Q: Let's take a small binder, 65 residues long, built against TssL (long form), a type VI secretion system protein from Rhizobium ruizarguesonis.
The target chain, which may be one domain of the protein: PPPPQQVKTPSRPDNLLAFLQPEVEKKLVTLSDSNGRLLVRISNSGLFATGSAEVSQKFHDLLQRIGGALAAENFRAVVVGYTDNVPIRTVQFPSNWHLSEARAKAVGEILSSFTGPGAILTEGRADTDPITANDTPEGREMNRRTEILVLTDPSERLNDAGLTTPRQAEMPDEPTVPAAGGGSR
The starting binder: MERRLSARVGGNEYIFVFRLSEDGKDVELLYVEFAGKKLTKKDSKFDRLKVIFEFLVAQALAESQ

Predicted structure:
Amino acid sequence: PPPPQQVKTPSRPDNLLAFLQPEVEKKLVTLSDSNGRLLVRISNSGLFATGSAEVSQKFHDLLQRIGGALAAENFRAVVVGYTDNVPIRTVQFPSNWHLSEARAKAVGEILSSFTGPGAILTEGRADTDPITANDTPEGREMNRRTEILVLTDPSERLNDAGLTTPRQAEMPDEPTVPAAGGGSR
Amino acid sequence: MERRLSARVGGNEYIFVFRLSEDGKDVELLYVEFAGKKLTKKDSKFDRLKVIFEFLVAQALAESQ
Repeated sequence: PPPPQQVKTPSRPDNLLAFLQPEVEKKLVTLSDSNGRLLVRISNSGLFATGSAEVSQKFHDLLQRIGGALAAENFRAVVVGYTDNVPIRTVQFPSNWHLSEARAKAVGEILSSFTGPGAILTEGRADTDPITANDTPEGREMNRRTEILVLTDPSERLNDAGLTTPRQAEMPDEPTVPAAGGGSR
Repeated sequence: MERRLSARVGGNEYIFVFRLSEDGKDVELLYVEFAGKKLTKKDSKFDRLKVIFEFLVAQALAESQ
């Protein structure tokens, strides 16, 4: 029997969801779909070593597959880095804002190598917007994550993407795009 | 035998030239045509195009069901 006549238009999130099911089954990512936006969530504990923003070789294949799919669908995305509430302070990363921003940028560079410039925005948000309480090790593990919000509507702008809590960053201390300032994040 | 799949990626049109194994279970990308040129494994962009191709094949298989 032929497929249903409801042939999907190009550029739809269902293809990306199906494409990433092997990684979901391996528990490398979780996916959620809300209002036509796809959220891809990756735990930082496998993605980065403690205190590092270098992407683990184990996750390069996953990120390349995500990047390739975004490019093929002409989707845009916002990559957001998060930490738990435990402060870090090293010479390389003076705060959780600096660490989360560097991690988001590292992931975003891999994705943008497929999509080209302009399709990927990156942001560090430190320990804001926890997805569960930080008072247990398991909760902190869940909060240590990188999220990729896939924008499937071509009219939606990157900086208006509306992550789960899309308001001004709580005090972006260092600028992102072109200003110096504290954004951190 | 060679097969062709065209796709527009980032405003550029690519033609992926590939073949299926005899059992039809494996797909091998042979080269990509872009702007009248063949891009092969020797080109630095080939590996990225291959990843994109793999997504397009997965999409095409799902749609044929």
Which surface of the target does the binder cover?

A: Mostly a helical one. The target offers small residues, G68, A69, A71 and A72, with the aromatic rings of F19 and F114 nearby. Around them lie polar or charged groups: N15, D61, Q64, R65, E73 and S113, plus N74 in a loop. The binder lays one long helix here. Its I52 sits against G68, A71 and A72, F55 reaches N15, F19, A69, A72 and E73, and R48 and V51 meet F114. On a strand and the loop after it, R8 and G10 hydrogen-bond to N74 through their backbones. One caution: the structures are computed, and every verdict on binding rests on a predicted score for the interface, not on a measurement.

Q: Start near the end of the binder's helix, where Q59 touches the target's N15. Would Q59R disrupt binding to the target?

A: No, the prediction is a large enhancement, so R59 joins the working design. Q59 only touches N15. R59 keeps that contact and adds a salt bridge to the target's E73, and the binder's E63 now hydrogen-bonds to N15. A positive charge facing a negative one is the likely reason.

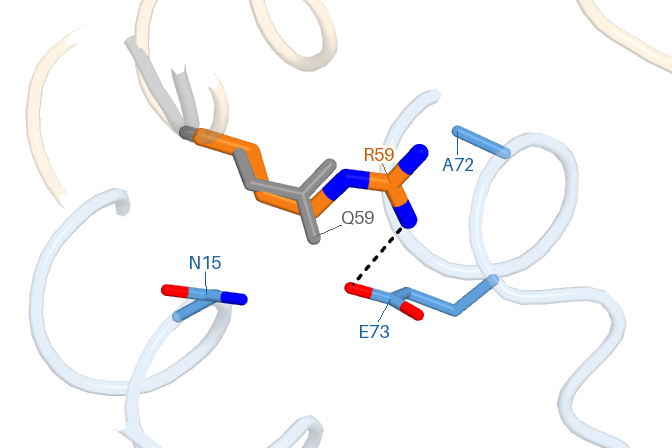
Q59R on the binder, with the old side chain in gray, the new one in orange and the target's N15, A72 and E73 in blue. Each close-up shows one of several predicted models, with close polar atoms joined by dashes; a bond that most other predictions lack is treated as absent in the text.

Q: Stay at that position. What's the likely effect of R59I?

A: Likely a large loss in binding, by the prediction, so the working design keeps R59. The arginine touches N15 and E73 and pairs with E73's charge. I59 has no lasting contact with the target, and the whole pose differs. An uncharged isoleucine cannot form the salt bridge, which probably accounts for at least part of the drop.

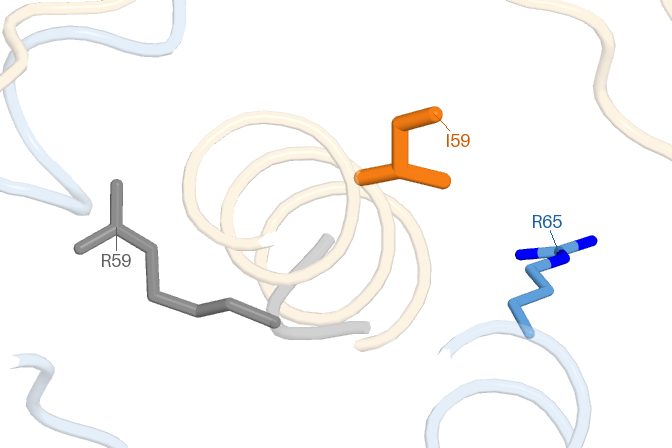
R59I, with the old binder laid onto the new pose and the target's R65 drawn.

Q: Now a double mutant, R48L with A62V. R48 holds the backbone of the target's S113 and lies against F114, while A62 has only slight contact with N15. Should I expect the pair to boost binding?

A: No, expect a steep predicted decline; both changes are dropped. The model gives no trustworthy placement for this mutant, so there are no new contacts to read. Leucine cannot make arginine's side-chain hydrogen bond to S113, which may matter, but the two changes came together and the blame can't be divided.

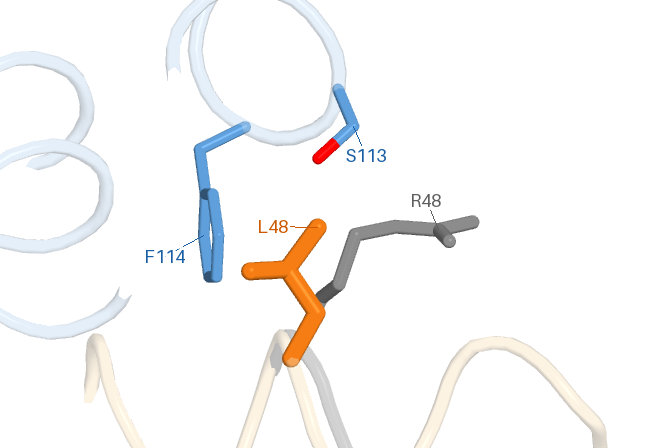
R48L, with the variant laid onto the earlier design's pose, near the target's S113 and F114.

Q: Next, E54W. E54 is on the helix, at the margin of the contact, just brushing the target's F19. Relative to the working design, is this mutant a tighter or a looser binder?

A: Looser, and by a wide margin in the prediction, so E54 stays. Again the predicted complex is too uncertain to supply contacts for W54. Tryptophan is far larger than glutamate and uncharged, so it may be hard to accommodate there, but that is inference.

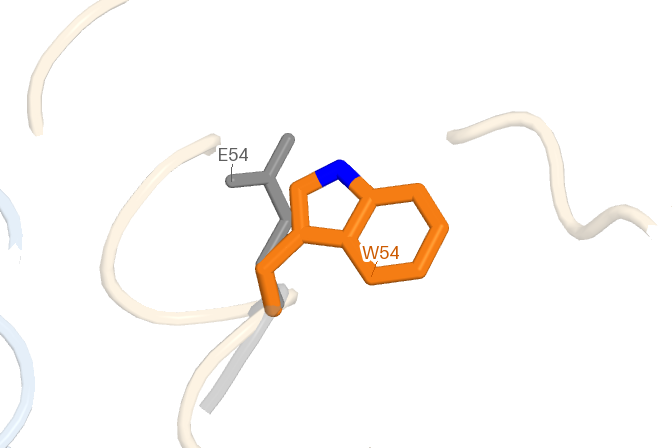
E54W, with the variant laid onto the earlier design's pose, where no target residue is close enough to be drawn.

Q: Take F55W with R59K. F55 is the ring lying over N15, F19, A69, A72 and E73, and R59 is the partner of E73. How would you classify the effect on interface affinity: enhancing, neutral or detrimental?

A: Detrimental, strongly so by the prediction, and neither change is kept. The contacts alone don't explain it. W55 keeps everything F55 touched, adds L16 and hydrogen-bonds to E73. K59 keeps the salt bridge to E73 but loses N15. The pose shifts, perhaps because tryptophan is bulkier than phenylalanine, yet the lysine could share the blame.

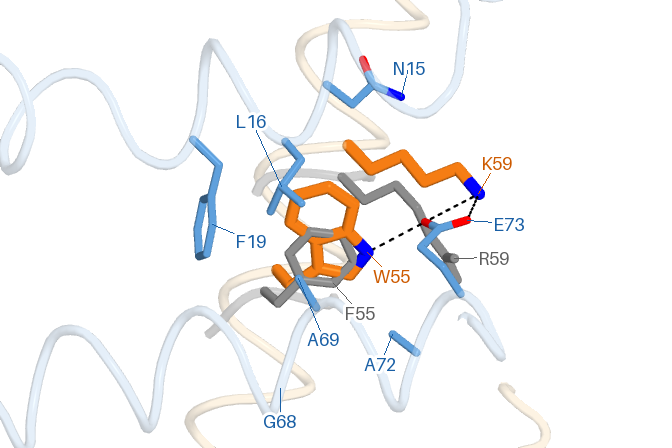
F55W and R59K beside the target's N15, L16, F19, G68, A69, A72 and E73.

Q: Another pair: R48P and L56P. R48 is the S113 and F114 contact again, and L56 rests on the target's A72. Would these disrupt binding?

A: Yes, the model predicts severe disruption, and the working design stays as it was. No dependable pose emerges, so the new contacts are unknown. Proline tends to break or kink a helix, and here two are placed in the helix that carries most of the interface. That is a plausible cause, though neither proline is tested alone.

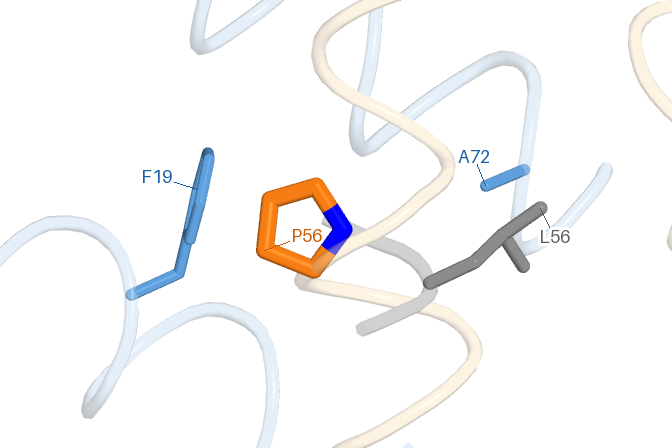
L56P, with the variant laid onto the earlier design's pose, near the target's F19 and A72.

Q: Now V9I on the strand, where V9 touches the target's A71, together with F55Y on the helix. What's the likely effect?

A: Likely a gain in binding, a clear one in the prediction, and both changes enter the working design. I9 still sits against A71. Y55 keeps all of F55's contacts and adds a hydrogen bond to E73. That extra polar contact could help, as could the slightly larger isoleucine, but this mutant can't say which change matters.

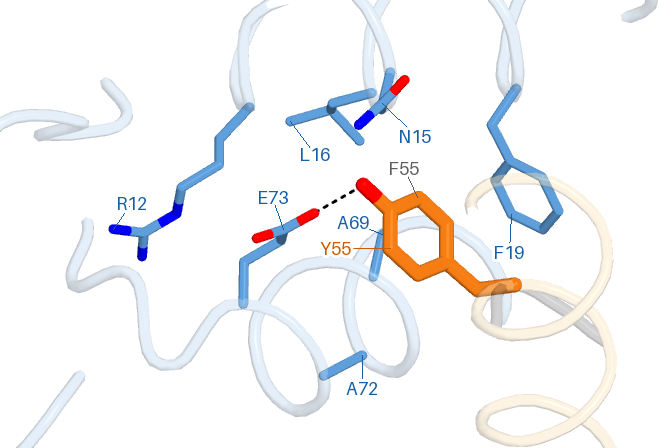
F55Y among the target's R12, N15, L16, F19, A69, A72 and E73.

Q: What about R48H with E63Q? In the working design, R48 bonds to the backbone of S113, and E63 hydrogen-bonds to N15. Should I expect a boost?

A: No, expect no real change in predicted binding; the working design keeps R48 and E63. H48 still hydrogen-bonds to S113 and still lies against S113 and F114, so a polar ring seems able to stand in for arginine. Q63 loses the bond to N15 and only grazes it, with no visible net cost in this pairing.

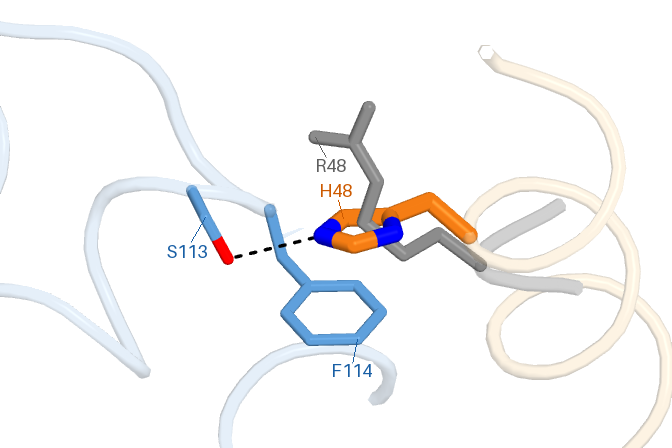
R48H beside the target's S113 and F114.

Q: Here is a small swap, I52L. I52 sits mid-helix against G68, A71, A72 and F114. Is the mutant tighter or looser than the working design?

A: Much looser, according to the prediction, so I52 remains. L52 keeps G68, A71 and F114 but loses A72. The two side chains have the same size and greasiness but branch at different points, so shape is the likely issue. The lost contact looks modest beside so large a drop.

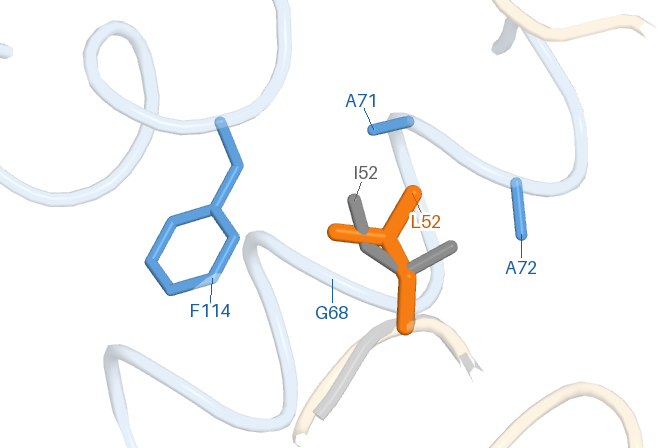
I52L over the target's G68, A71, A72 and F114.

Q: Next, V51P with Y55F. V51 touches the target's F114, and Y55 has its hydrogen bond to E73. Enhancing, neutral or detrimental?

A: Detrimental, plainly though not drastically, by the prediction; neither is carried forward. P51 keeps F114 and adds Q64, while F55 keeps the tyrosine's contacts but not its hydrogen bond. The pose shifts, and I52 loses its touch on F114. Proline's poor fit within a helix is a reasonable suspect, but the pair leaves it unproven.

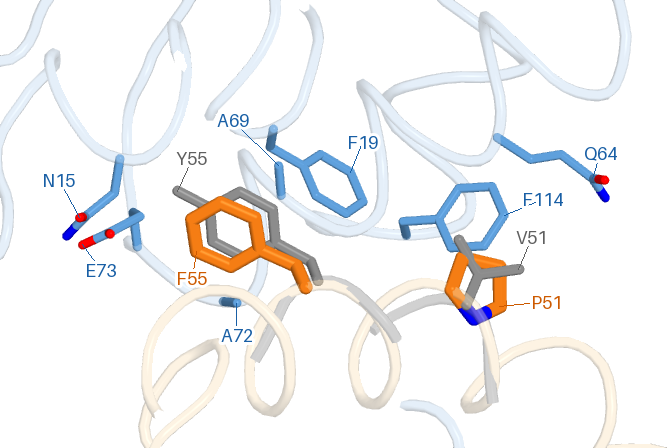
Y55F and V51P, with the old binder laid onto the new pose, near the target's N15, F19, Q64, A69, A72, E73 and F114.

Q: Consider R8N on the strand with V51F on the helix. Would they disrupt binding?

A: No, they are predicted to enhance it clearly, and both join the working design. N8 makes the same backbone hydrogen bond to N74 that R8 did. F51 keeps F114 and spreads onto Q64 and R65. The larger aromatic side chain covers more of the target, which probably helps, although R8N can't be ruled out as a contributor.

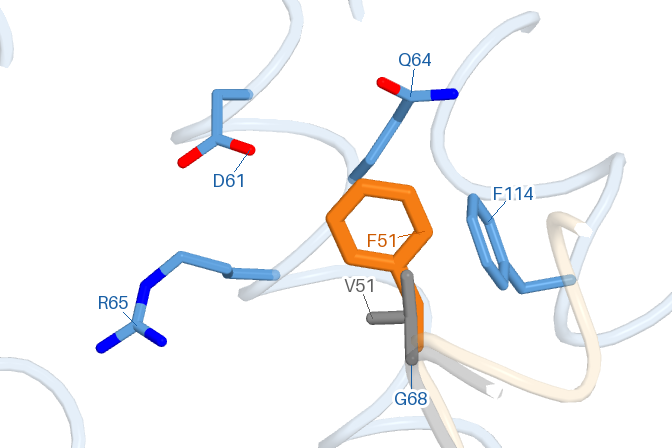
V51F among the target's D61, Q64, R65, G68 and F114.

Q: Then E54N with Y55F, where E54 grazes F19 and Y55 bonds to E73. What's the likely effect?

A: Likely no real change, by the prediction, so the working design keeps E54 and Y55. N54 still only grazes F19. F55 gives up the hydrogen bond to E73 but keeps the rest of its contacts, which suggests that the ring matters more than the hydroxyl. New contacts from F34, S44 and K45 to the target's E170, D173 and M171 might mask a small loss.

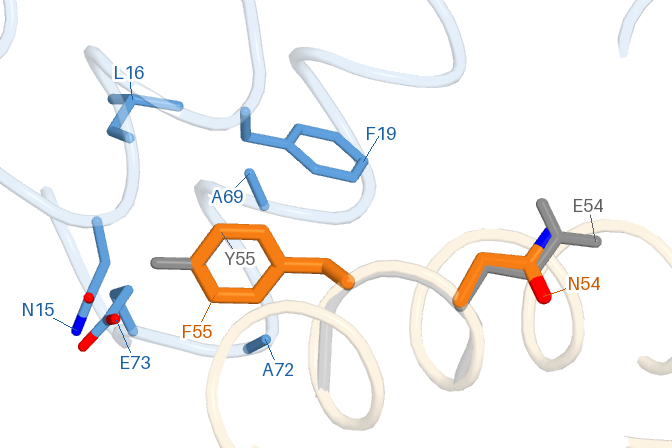
Y55F and E54N, with the old binder laid onto the new pose, near the target's N15, L16, F19, A69, A72 and E73.

Q: Back to mid-helix: I52N, at the residue resting on G68, A71 and A72. Should I expect a boost?

A: No, expect a sharp predicted decline; I52 stays. N52 hydrogen-bonds to the backbone of G68 but no longer rests on the small residues, and R48 loses some of its contact with S113. A polar side chain is a likely mismatch for a patch of alanines, and the new hydrogen bond doesn't appear to compensate.

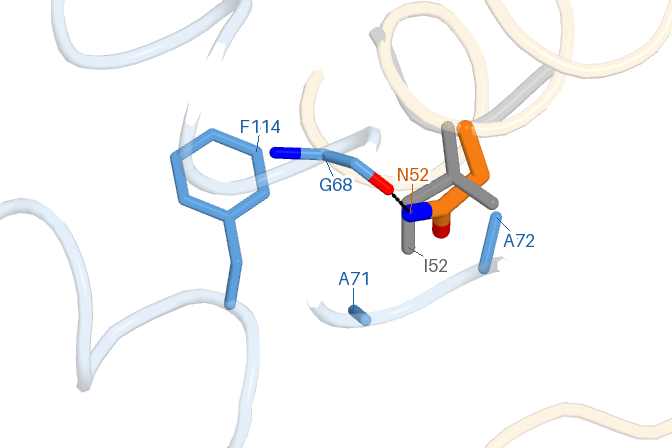
I52N over the target's G68, A71, A72 and F114.

Q: Try S44P with F51I. S44 is in a loop with no lasting contact, and F51 covers Q64, R65 and F114. Tighter or looser than the working design?

A: Neither; predicted affinity matches it, and the working design is unchanged. P44 picks up D173 and E174 on the target. I51 keeps Q64 and F114 but loses R65. A greasy, fairly large side chain at 51 may be enough, unless the proline's new contacts are hiding a cost.

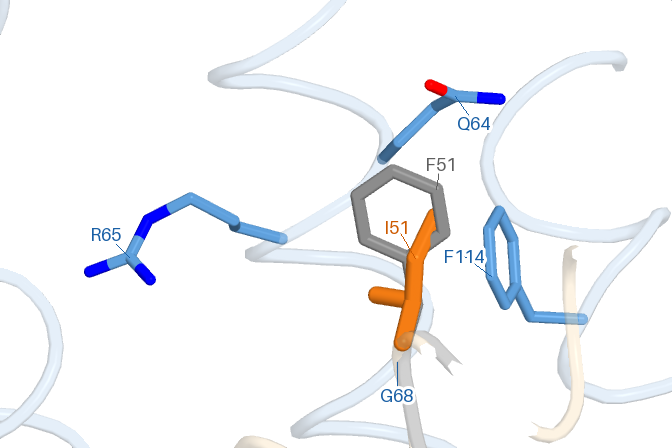
F51I, with the old binder laid onto the new pose, near the target's Q64, R65, G68 and F114.

Q: Now R48N with I52F, touching both the S113 contact and the mid-helix isoleucine. How would you classify it?

A: Detrimental, and heavily so in the prediction; both are rejected. N48 keeps F114 but loses S113. F52 reaches G68, A71 and F114 but not A72. The backbone bonds from N8 and G10 to N74 disappear, as does E63's bond to N15. Phenylalanine may be too bulky beside such small residues, but the asparagine could be contributing too.

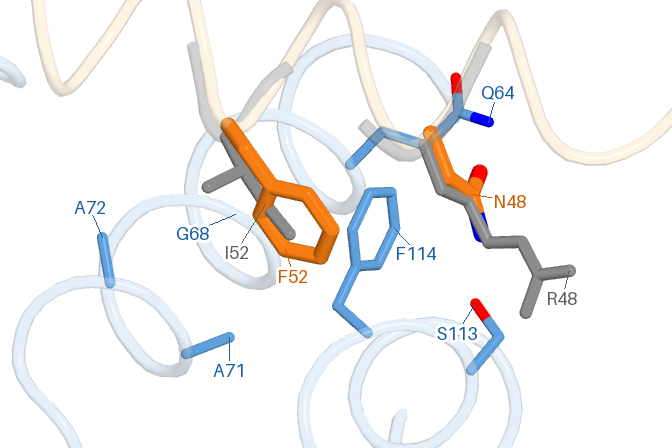
I52F and R48N near the target's Q64, G68, A71, A72, S113 and F114.

Q: Next, F51E, at the ring against Q64, R65 and F114. Would it disrupt binding?

A: Yes, severe disruption is predicted, and F51 stays. E51 touches only Q64, losing both R65 and F114. With a single change, the cause is easier to place: a charged side chain is a poor substitute for a greasy ring against F114.

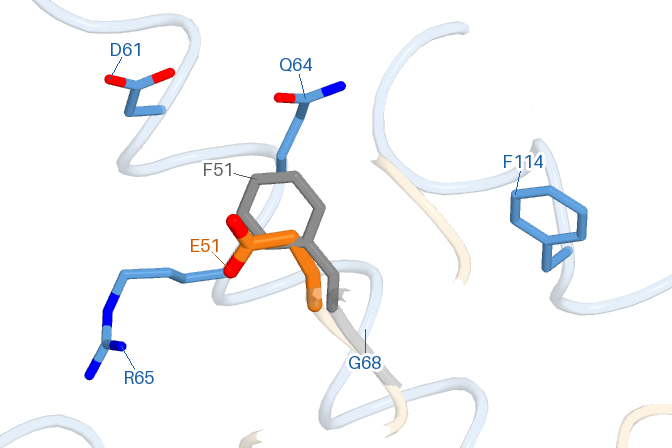
F51E among the target's D61, Q64, R65, G68 and F114.

Q: And I52L once more, now that residue 51 is phenylalanine. What's the likely effect in this setting?

A: Likely a large loss in binding, again by prediction, so I52 is retained. L52 keeps G68 and A72 but loses A71. F51 gains D61 and E54 forms a salt bridge with R65, yet the backbone bonds to N74 and R48's bond to S113 vanish. The shape of the isoleucine seems to matter with either neighbor.

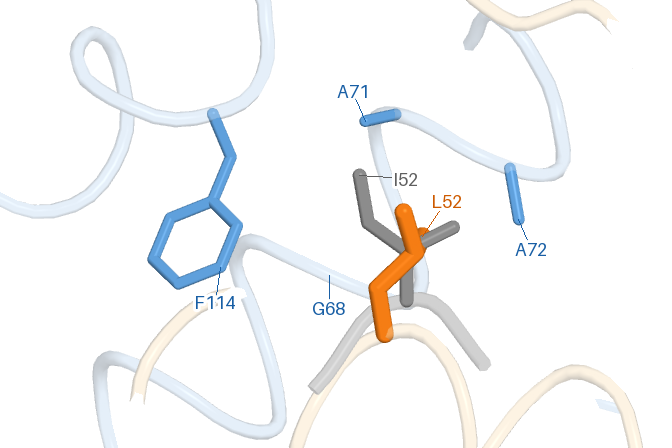
I52L over the target's G68, A71, A72 and F114.

Q: So which design stands as the overall best?

A: The one carrying R8N, V9I, V51F, F55Y and Q59R, predicted to bind far better than the start, with a confidently modelled interface. Whether it binds in reality is unknown.
The final binder: MERRLSANIGGNEYIFVFRLSEDGKDVELLYVEFAGKKLTKKDSKFDRLKFIFEYLVARALAESQ

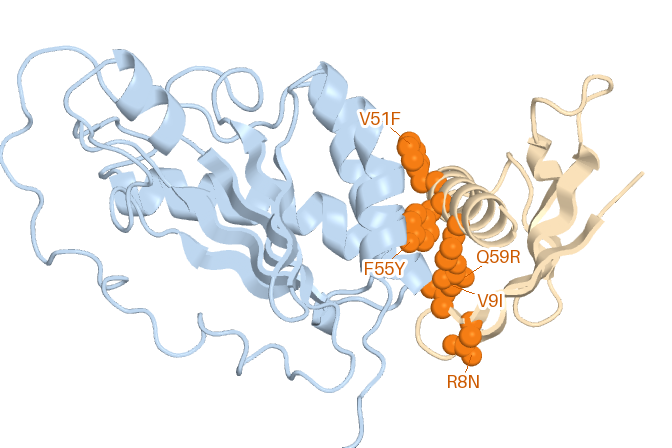
The whole final complex, with the target in pale blue, the binder in pale orange and the side chains that differ from the start as orange spheres.

Q: What, then, does this target want from a binder?

A: The predictions favor a helix with a greasy face and well-placed polar ends. Position 52 is the strictest: isoleucine suits G68, A71 and A72, while leucine and asparagine each fail alone, and phenylalanine fails alongside R48N. Position 51 wants a sizeable greasy side chain against F114. Phenylalanine and isoleucine both look acceptable there, though the isoleucine came with S44P, and glutamate is clearly unfavorable.

At 55, an aromatic ring of phenylalanine or tyrosine size fits over F19, A69 and A72. The tyrosine's bond to E73 looks optional, and tryptophan is doubtful, having been tried only with R59K. At 59, arginine is favored for its charge pairing with E73, ahead of glutamine and far ahead of isoleucine; lysine remains unresolved. At 48, arginine or histidine can bond to S113, while leucine, asparagine and proline appear only in losing pairs.

On the strand side, the backbone bonds from 8 and 10 to N74 seem worth preserving, and a small greasy residue at 9 suits A71. The separate value of R8N and V9I is unknown. Avoid tryptophan at 54, and be wary of proline inside the helix, since every mutant with one there is predicted to lose, though always with a second change present.